The starting design is an antibody Fv that lies along the helices of its target, prefoldin subunit beta from Thermoproteaceae.

Target: MAQIPPSLQDLVNRFNQAQAQLQNVLLRKQQYEAELKEVEKAISEIERLPQDAKIFKNVGNFLVPQSRDVALQELRDRKELLELHVKTLTRQESMLREQLDKLREEINKELAKLKGGATEAAKGGG

Starting design: VH: QITLKESGPTLVKPTQTLTLTCTVSGFSRYDGLTHWIRQPPGKALEWLGVIFSGSRTHYNAAFMSRLTITKDNSKNQVVLTMNNMDPVDTATYYCARLGDDDLSLDYWGQGTLVTVSS VL: DIQMTQSPSSLSASVGDRVTITCKASQDVIIFVAWYQQKPGKAPKLLIYDNSNLATGVPDRFSGSGYGTDFTFTISSLQPEDIATYFCQQFDGPLFTFGQGTKLEIK

Modelled complex:
């Protein structure tokens, strides 16, 4: 009903944007964490194999032979990259949660100004 | 204390192959990822590529046709090879590593200037 | 690919001045921005990581902030030893991209 001040509207817009960003970060983090778990399982299973075990790697539409030791090296490198992504997204999550808390506090301050301000002319004798 | 030092030729003729070696010494909280960066005189830093602990690499697309990064863990060395050098490749070349708690380059070598000229 | 556009390209200021340098990302994505100081003939030195965190041993007159596409590096009170070129850098793992640099001079 009442017109929202431009400053409050800006804060609400920034809050909504940060909330959407947080949801995207959490989704991507979940995806990388799931892949990290699968890579860790693959490393564990392949470490139990004999050194001369035959392992095959998908390259496009083809299966290409690969030694056990090369497969482990590639998986460990993949694990390192996934850990960087998860660490990155965890820090993004923390920053967005802090930003949302700060914006929520500012929005509450602006709402208190609107409620506590003399925005209504009181009728005397009244 | 971790340190990095670049070594190799300082003068290369056009069309020749550049080979630079980064020697890592001391202890590091985040071993295994070594980056190469270059800086043409008076210009911006250019990221070239990275090598992972198991020797997987990722390269800047602009250089990947000419660029190879390899490592020799027995010597604590990371080697940059860049084919078909041109005078525009004249730059200071740095090796660098990530910090353990940072997603940024905490450790840099002093750099080595490579001049590509007849 | 994310491009980082840094401004200004050069800046002159007096000792004690507040100095501000900006970087703008070409895409509206969440990135980590780091800021480096480079003195002539030396390798870059990390000052700020994760947009706003001071690296170990860096004086608190240096600060960073930003969100979205706009990132800011500030020296609250310029000192003579702060003469250097400053670079922003973004990380989109494992890829690094640098801004073109800002040369800071004392008047």
């Amino acid at each position: 009903m009442a017109q929202i001040p431009p400053s409050l509207q800006d804060l609400v817009n920034r809050f909504n944007q940060a909330q959407a960003q947080l949801q995207n970060v959490l989704l991507r983090k979940q995806q990388y964490e799931a892949e990290l778990k699968e890579v860790e399982k693959a490393i564990s299973e392949i470490e139990r194999l004999p050194q001369d075990a035959k392992i095959f790697k998908n390259v496009g539409n083809f299966l290409v032979p690969q030694s056990r030791d090369v497969a482990l090296q590639e998986l460990r490198d993949r694990k390192e990259l996934l850990e960087l992504h998860v660490k990155t997204l965890t820090r993004q999550e923390s920053m967005l949660r802090e930003q949302l808390d700060k914006l929520r506090e500012e929005i509450n301050k602006e709402l208190a100004k609107l409620k506590g301000g003399a925005t209504e002319a009181a009728k005397g004798g009244g | 204390q971790i340190t990095l030092k670049e070594s190799g030729p300082t003068l290369v003729k056009p069309t020749q192959t550049l080979t630079l070696t980064c020697t890592v010494s001391g202890f590091s909280r985040y071993d295994g990822l070594t980056h190469w960066i270059r800086q043409p005189p008076g210009k911006a830093l250019e990221w070239l590529g990275v090598i992972f602990s198991g020797s997987r690499t990722h390269y800047n697309a602009a250089f990947m046709s000419r660029l190879t990064i390899t490592k020799d863990n027995s010597k604590n060395q990371v080697v940059l090879t860049m084919n078909n050098m041109d005078p525009v490749d004249t730059a200071t070349y740095y090796c660098a590593r990530l910090g353990d708690d940072d997603l940024s380059l905490d450790y840099w070598g002093q750099g080595t200037l490579v001049t590509v000229s007849s | 690919d994310i491009q980082m556009t840094q401004s200004p390209s050069s800046l002159s200021a007096s000792v004690g001045d507040r100095v501000t340098i900006t970087c703008k990302a070409s895409q509206d994505v969440i990135i980590f921005v780091a800021w480096y100081q480079q003195k002539p003939g030396k390798a870059p030195k990390l000052l700020i990581y994760d947009n706003s965190n001071l690296a170990t041993g860096v004086p608190d007159r240096f600060s960073g902030s930003g969100y979205g596409t706009d990132f800011t590096f500030t020296i609250s009170s310029l000192q003579p030893e702060d003469i250097a070129t400053y670079f922003c850098q973004q990380f989109d793992g494992p890829l690094f991209t640098f801004g073109q640099g800002t040369k800071l001079e004392i008047k």

All structures and binding effects described here are computed, not measured. Binder residues are marked HC (heavy chain) or LC (light chain), and unmarked residues belong to the target. Numbering runs sequentially along each chain.

At one end of the site, HC F52 rests against D77, E80 and L81, while its neighbors in CDR-H2 hydrogen-bond to those acidic residues. CDR-H3 meets K87, T88 and R91. Farther along, LC D50 forms a salt bridge with R91, and LC I30 and LC F32 cover the surface around Q92, M95 and L96.

The first variant combines HC L98W with LC D28P and is predicted to weaken binding. The original residues only graze L84 and Q17, respectively. The variant cannot be placed reliably on the target, so contacts do not explain the loss.

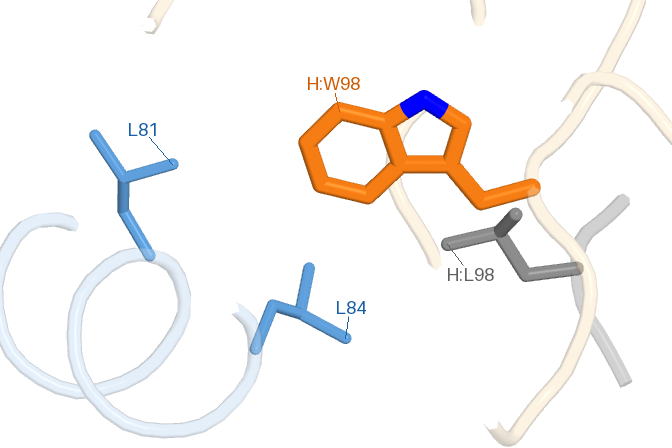
HC L98W near L81 and L84, with the old side chain gray, the new one orange and target residues blue. Throughout, dashed lines are the polar contacts of just the one model drawn; the description keeps to bonds found in a majority of the models.

HC F52D with HC R56Y is computed to be strongly unfavorable. No dependable pose emerges, but an aspartate in place of the ring would sit beside D77 and E80. Lost packing and charge repulsion are plausible causes, although replacing HC R56, which touches D77, may contribute.

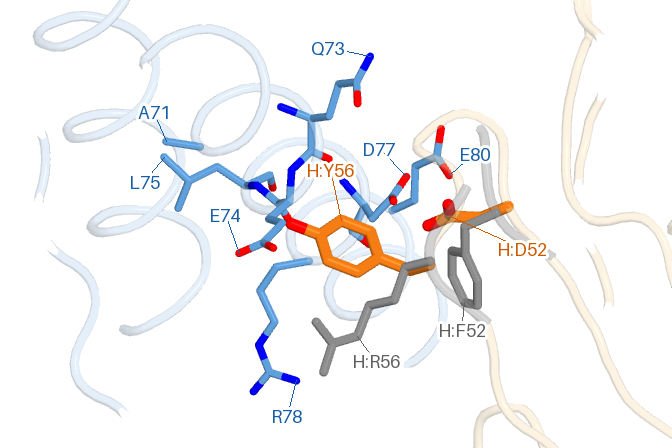
HC F52D and HC R56Y near D77, R78 and E80, with the variant laid onto the earlier pose.

Pairing HC F52S with LC N51S is expected to hurt. The binding geometry is uncertain, but serine may be too short to replace either the ring against L81 or the asparagine against M95.

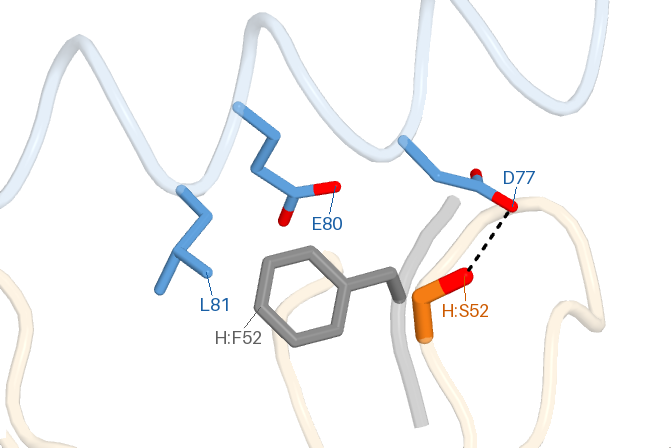
HC F52S beside D77, E80 and L81.

Together, HC L33M, LC F32I and LC P94V are predicted to strengthen binding. The flexible methionine keeps the contact with E80 and also reaches L84. The isoleucine retains T88, R91 and M95 but releases Q92, while the valine leaves L81 and just brushes H85. Elsewhere, LC Y67 gains a hydrogen bond to R14. Better coverage of hydrophobic L84 may help, though no substitution is isolated. This becomes the best design so far.

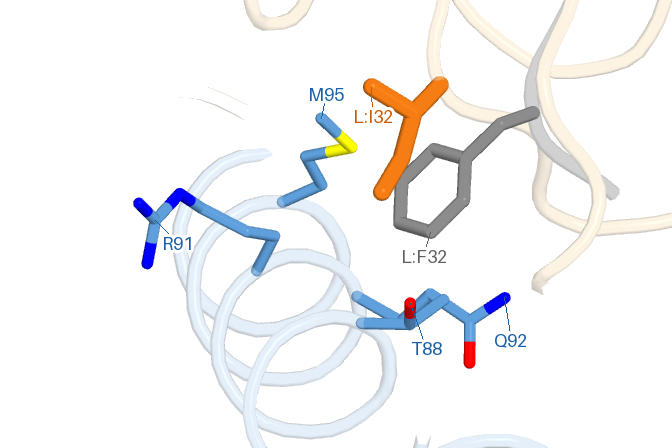
LC F32I among T88, R91, Q92 and M95.

On this background, HC M33Y, HC S53Y and LC I30Q are predicted to be deleterious. HC Y33 gains a hydrogen bond to E80, but the one from the serine side chain disappears, as do several backbone bonds to D77. LC Q30 leaves Q21, Q92 and L96 for R28 and L89. The new polar contacts apparently fail to repay those lost.

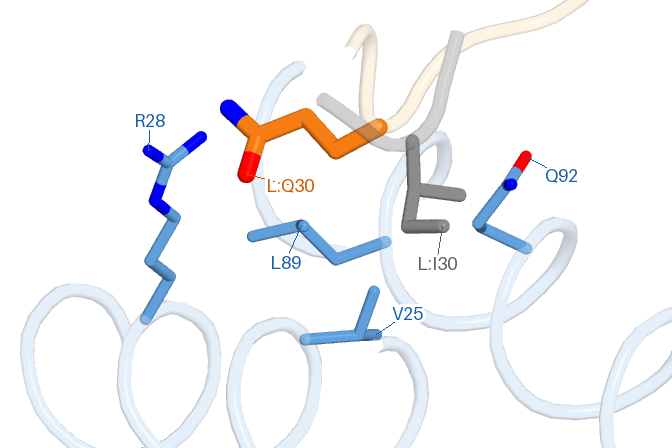
LC I30Q near R28, L89 and Q92, with the old binder laid onto the new pose.

HC S55R plus HC L98E is predicted to destabilize the complex. Neither new residue holds a lasting contact, whereas the serine bonds to D77 through the backbone and the leucine skims L84. HC G54 and HC R56 also lose their bonds to D77, suggesting that the loop is disturbed.

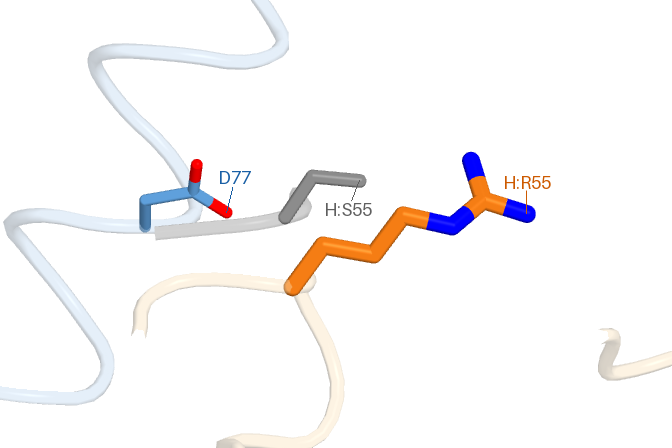
HC S55R near D77.

A variant carrying HC R56I, LC D28N and LC G93N is predicted to be neutral. Isoleucine preserves the packing and backbone bond at D77, so these contacts do not appear to need arginine. LC N28 stays at the fringe of Q21, and LC N93 adds a hydrogen bond to H85 without net benefit. None is carried forward.

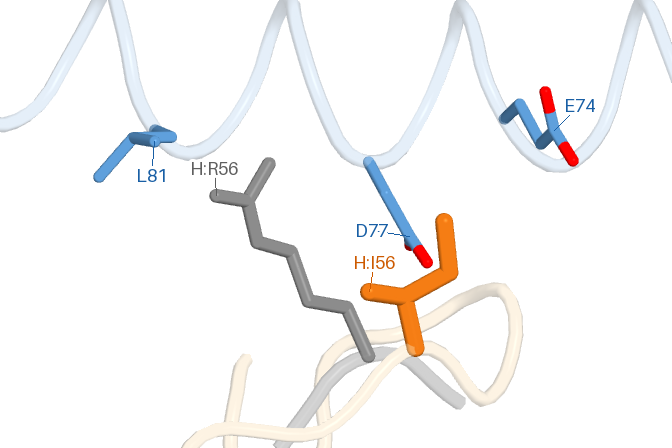
HC R56I beside E74, D77 and L81.

LC I30V with LC F96L is computed to be favorable. The smaller valine keeps the contacts with Q21, Q92 and L96, and LC position 96 has no persistent target contact before or after. The interface changes in CDR-H2 instead: HC F52 shifts from D77 to L84, HC S55 gains a hydrogen bond to D77, and HC R56 reaches L81 while losing its backbone bond. The benefit may therefore be indirect. Both substitutions are kept.

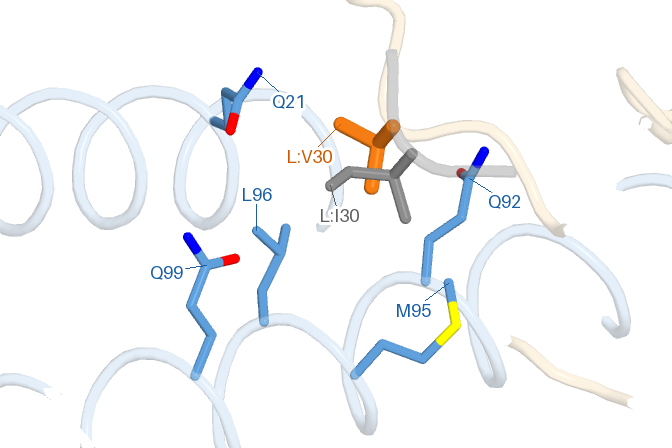
LC I30V near Q21, Q92 and L96.

Combining HC Y30T, HC F52M, HC R56G and the reversion LC V30I is expected to hurt. HC M52 touches D77, E80 and L81 but misses L84, which the ring covers. HC G56 gives up packing for a backbone bond to D77. LC I30 matches the valine's contacts, and HC position 30 remains off the interface. Poorer packing around L81 and L84 is one possible cause.

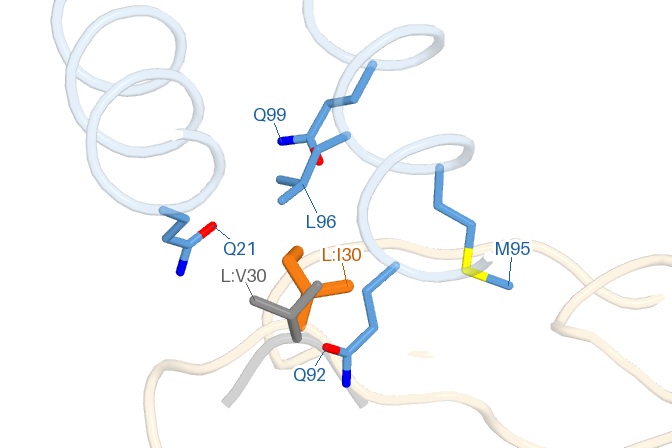
LC V30I near Q21, Q92 and L96.

HC G32N, HC R56I, HC L103T and LC I32L are predicted to weaken binding greatly. The short threonine keeps R91 but loses the leucine's contacts with K87 and T88, and HC I56 no longer reaches L81. HC N32 adds a hydrogen bond to E80 and LC L32 adds M95. Thinner packing mid-site may matter, but the contacts do not clearly account for so large a loss.

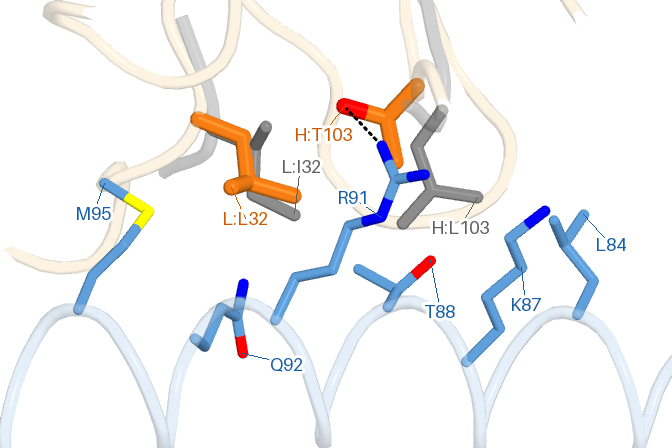
LC I32L and HC L103T around K87, T88, R91 and M95.

The set HC G32Y, HC F52V, HC D101Q and LC I32Y is computed to be highly unfavorable. It yields no trustworthy pose. Removing the ring from L81 and L84 could cost packing, and a bulky tyrosine could crowd T88 and Q92, but both ideas are conjecture.

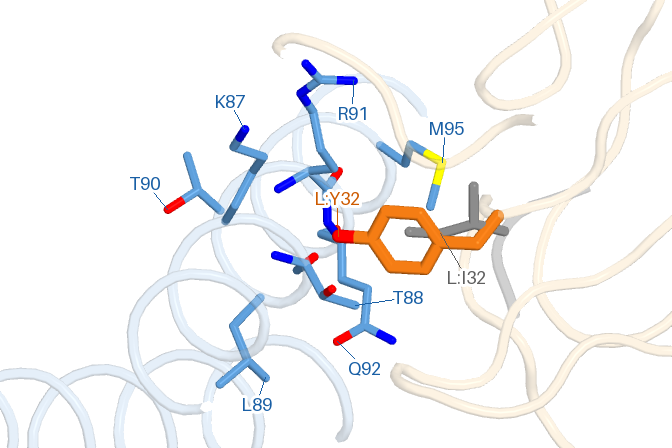
LC I32Y near T88, R91 and Q92, with the variant laid onto the earlier pose.

HC D31N, HC F52H and LC I31T are predicted to destabilize the complex. Position 31 stays marginal in each chain. Histidine, however, makes only glancing contact with E80 and L81 and loses L84, suggesting that a smaller, more polar ring suits this leucine patch poorly.

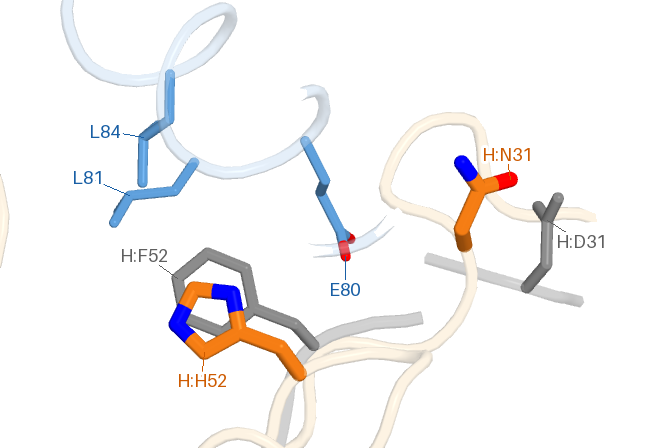
HC F52H and HC D31N near E80, L81 and L84.

HC M33L, HC R56G, LC V29G and LC I31Y are predicted to be beneficial. Removing the arginine sacrifices packing but takes a positive charge away from R78. Nearby, HC G54 gains backbone bonds to Q73 and E80, and HC H58 settles against L81. LC G29 gains a backbone bond to Q21, while HC L33 and LC Y31 touch the target only lightly. Charge relief and freer backbones may both contribute, although HC R56G also appears in an unfavorable variant and cannot take the credit alone. All four substitutions are kept.

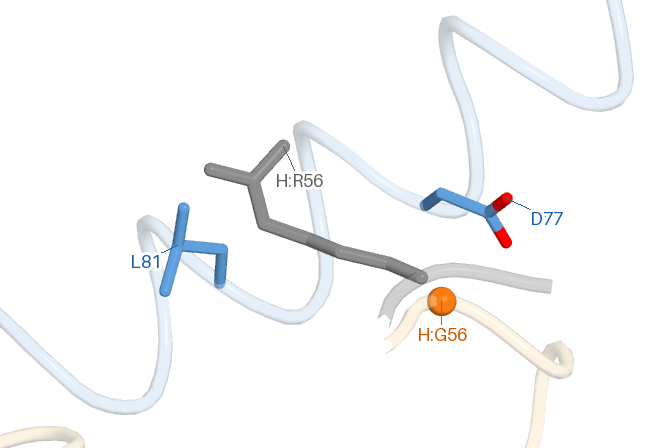
HC R56G beside D77 and L81.

Adding HC H58E, LC V30Y, LC I32Q and LC D50M is expected to hurt severely. The methionine still touches R91 but cannot form the salt bridge, and the glutamate loses L81. LC Y30 leaves the patch around L96 for N24, and LC Q32 exchanges R91, Q92 and M95 for T88. Losing charge pairing and nonpolar packing together probably explains the result.

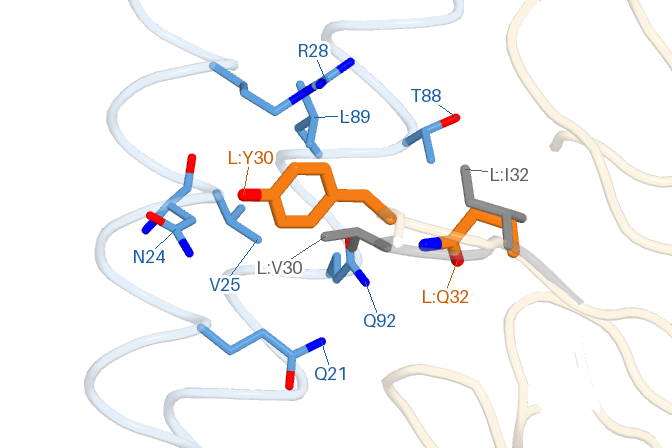
LC V30Y and LC I32Q near N24, T88 and Q92, with the old binder laid onto the new pose.

HC L98R, HC L103Y, LC N51G and LC G93Y are predicted to leave binding about unchanged. LC Y93 packs against H85 and hydrogen-bonds to it, but LC G51 loses M95 and HC R98 finds no stable partner. HC Y103 trades K87 for T88, and the salt bridge to K87 passes from HC D100 to HC D102. Gains and losses seem to cancel, and the variant is not kept.

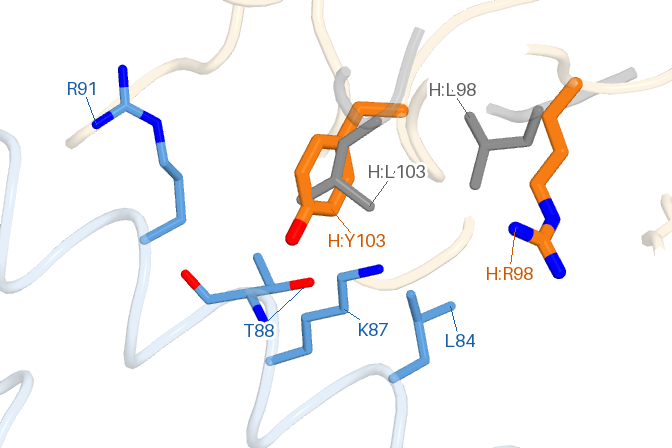
HC L103Y and HC L98R near L84, K87, T88 and R91.

The best design overall carries HC R56G, LC V29G, LC I30V, LC I31Y, LC F32I, LC P94V and LC F96L, with HC position 33 back at leucine. It is predicted to bind far better than the starting design, and its interface is modelled with confidence.

Final design: VH: QITLKESGPTLVKPTQTLTLTCTVSGFSRYDGLTHWIRQPPGKALEWLGVIFSGSGTHYNAAFMSRLTITKDNSKNQVVLTMNNMDPVDTATYYCARLGDDDLSLDYWGQGTLVTVSS VL: DIQMTQSPSSLSASVGDRVTITCKASQDGVYIVAWYQQKPGKAPKLLIYDNSNLATGVPDRFSGSGYGTDFTFTISSLQPEDIATYFCQQFDGVLLTFGQGTKLEIK

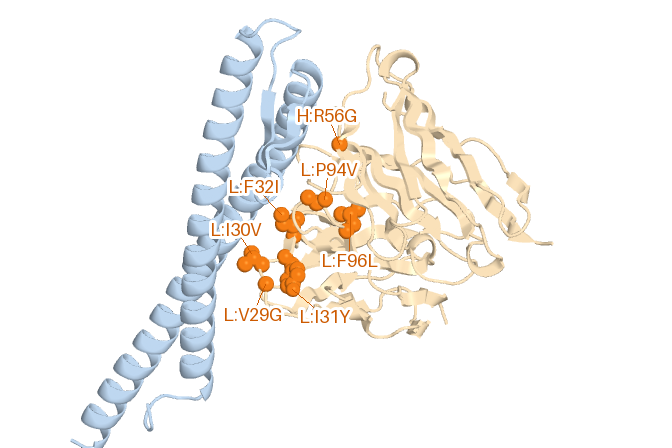
The final complex, with the target pale blue, the binder pale orange and side chains that differ from the start as orange spheres.

For this target, the predictions favor nonpolar packing along the helices, supported by hydrogen bonds and salt bridges. Phenylalanine at HC 52 covers E80, L81 and L84, and every variant replacing it fares worse, although none changes it alone. HC H58 and LC F91 extend this coverage. Small CDR-H2 residues suit the polar end, where HC S53 and HC G54 bond to E80. Mid-site, the predictions favor a sizable hydrophobic residue at HC 103 and acidic partners for K87 and R91, supplied by HC D100 and LC D50.

Around Q92, M95 and L96, they favor compact, beta-branched side chains at LC 30 and LC 32, with LC G29 bonding to Q21 and LC Y67 to R14. They argue against tyrosine or glutamine at LC 30 and LC 32, small or polar residues at HC 52, and new hydrogen bonds bought at the expense of existing packing.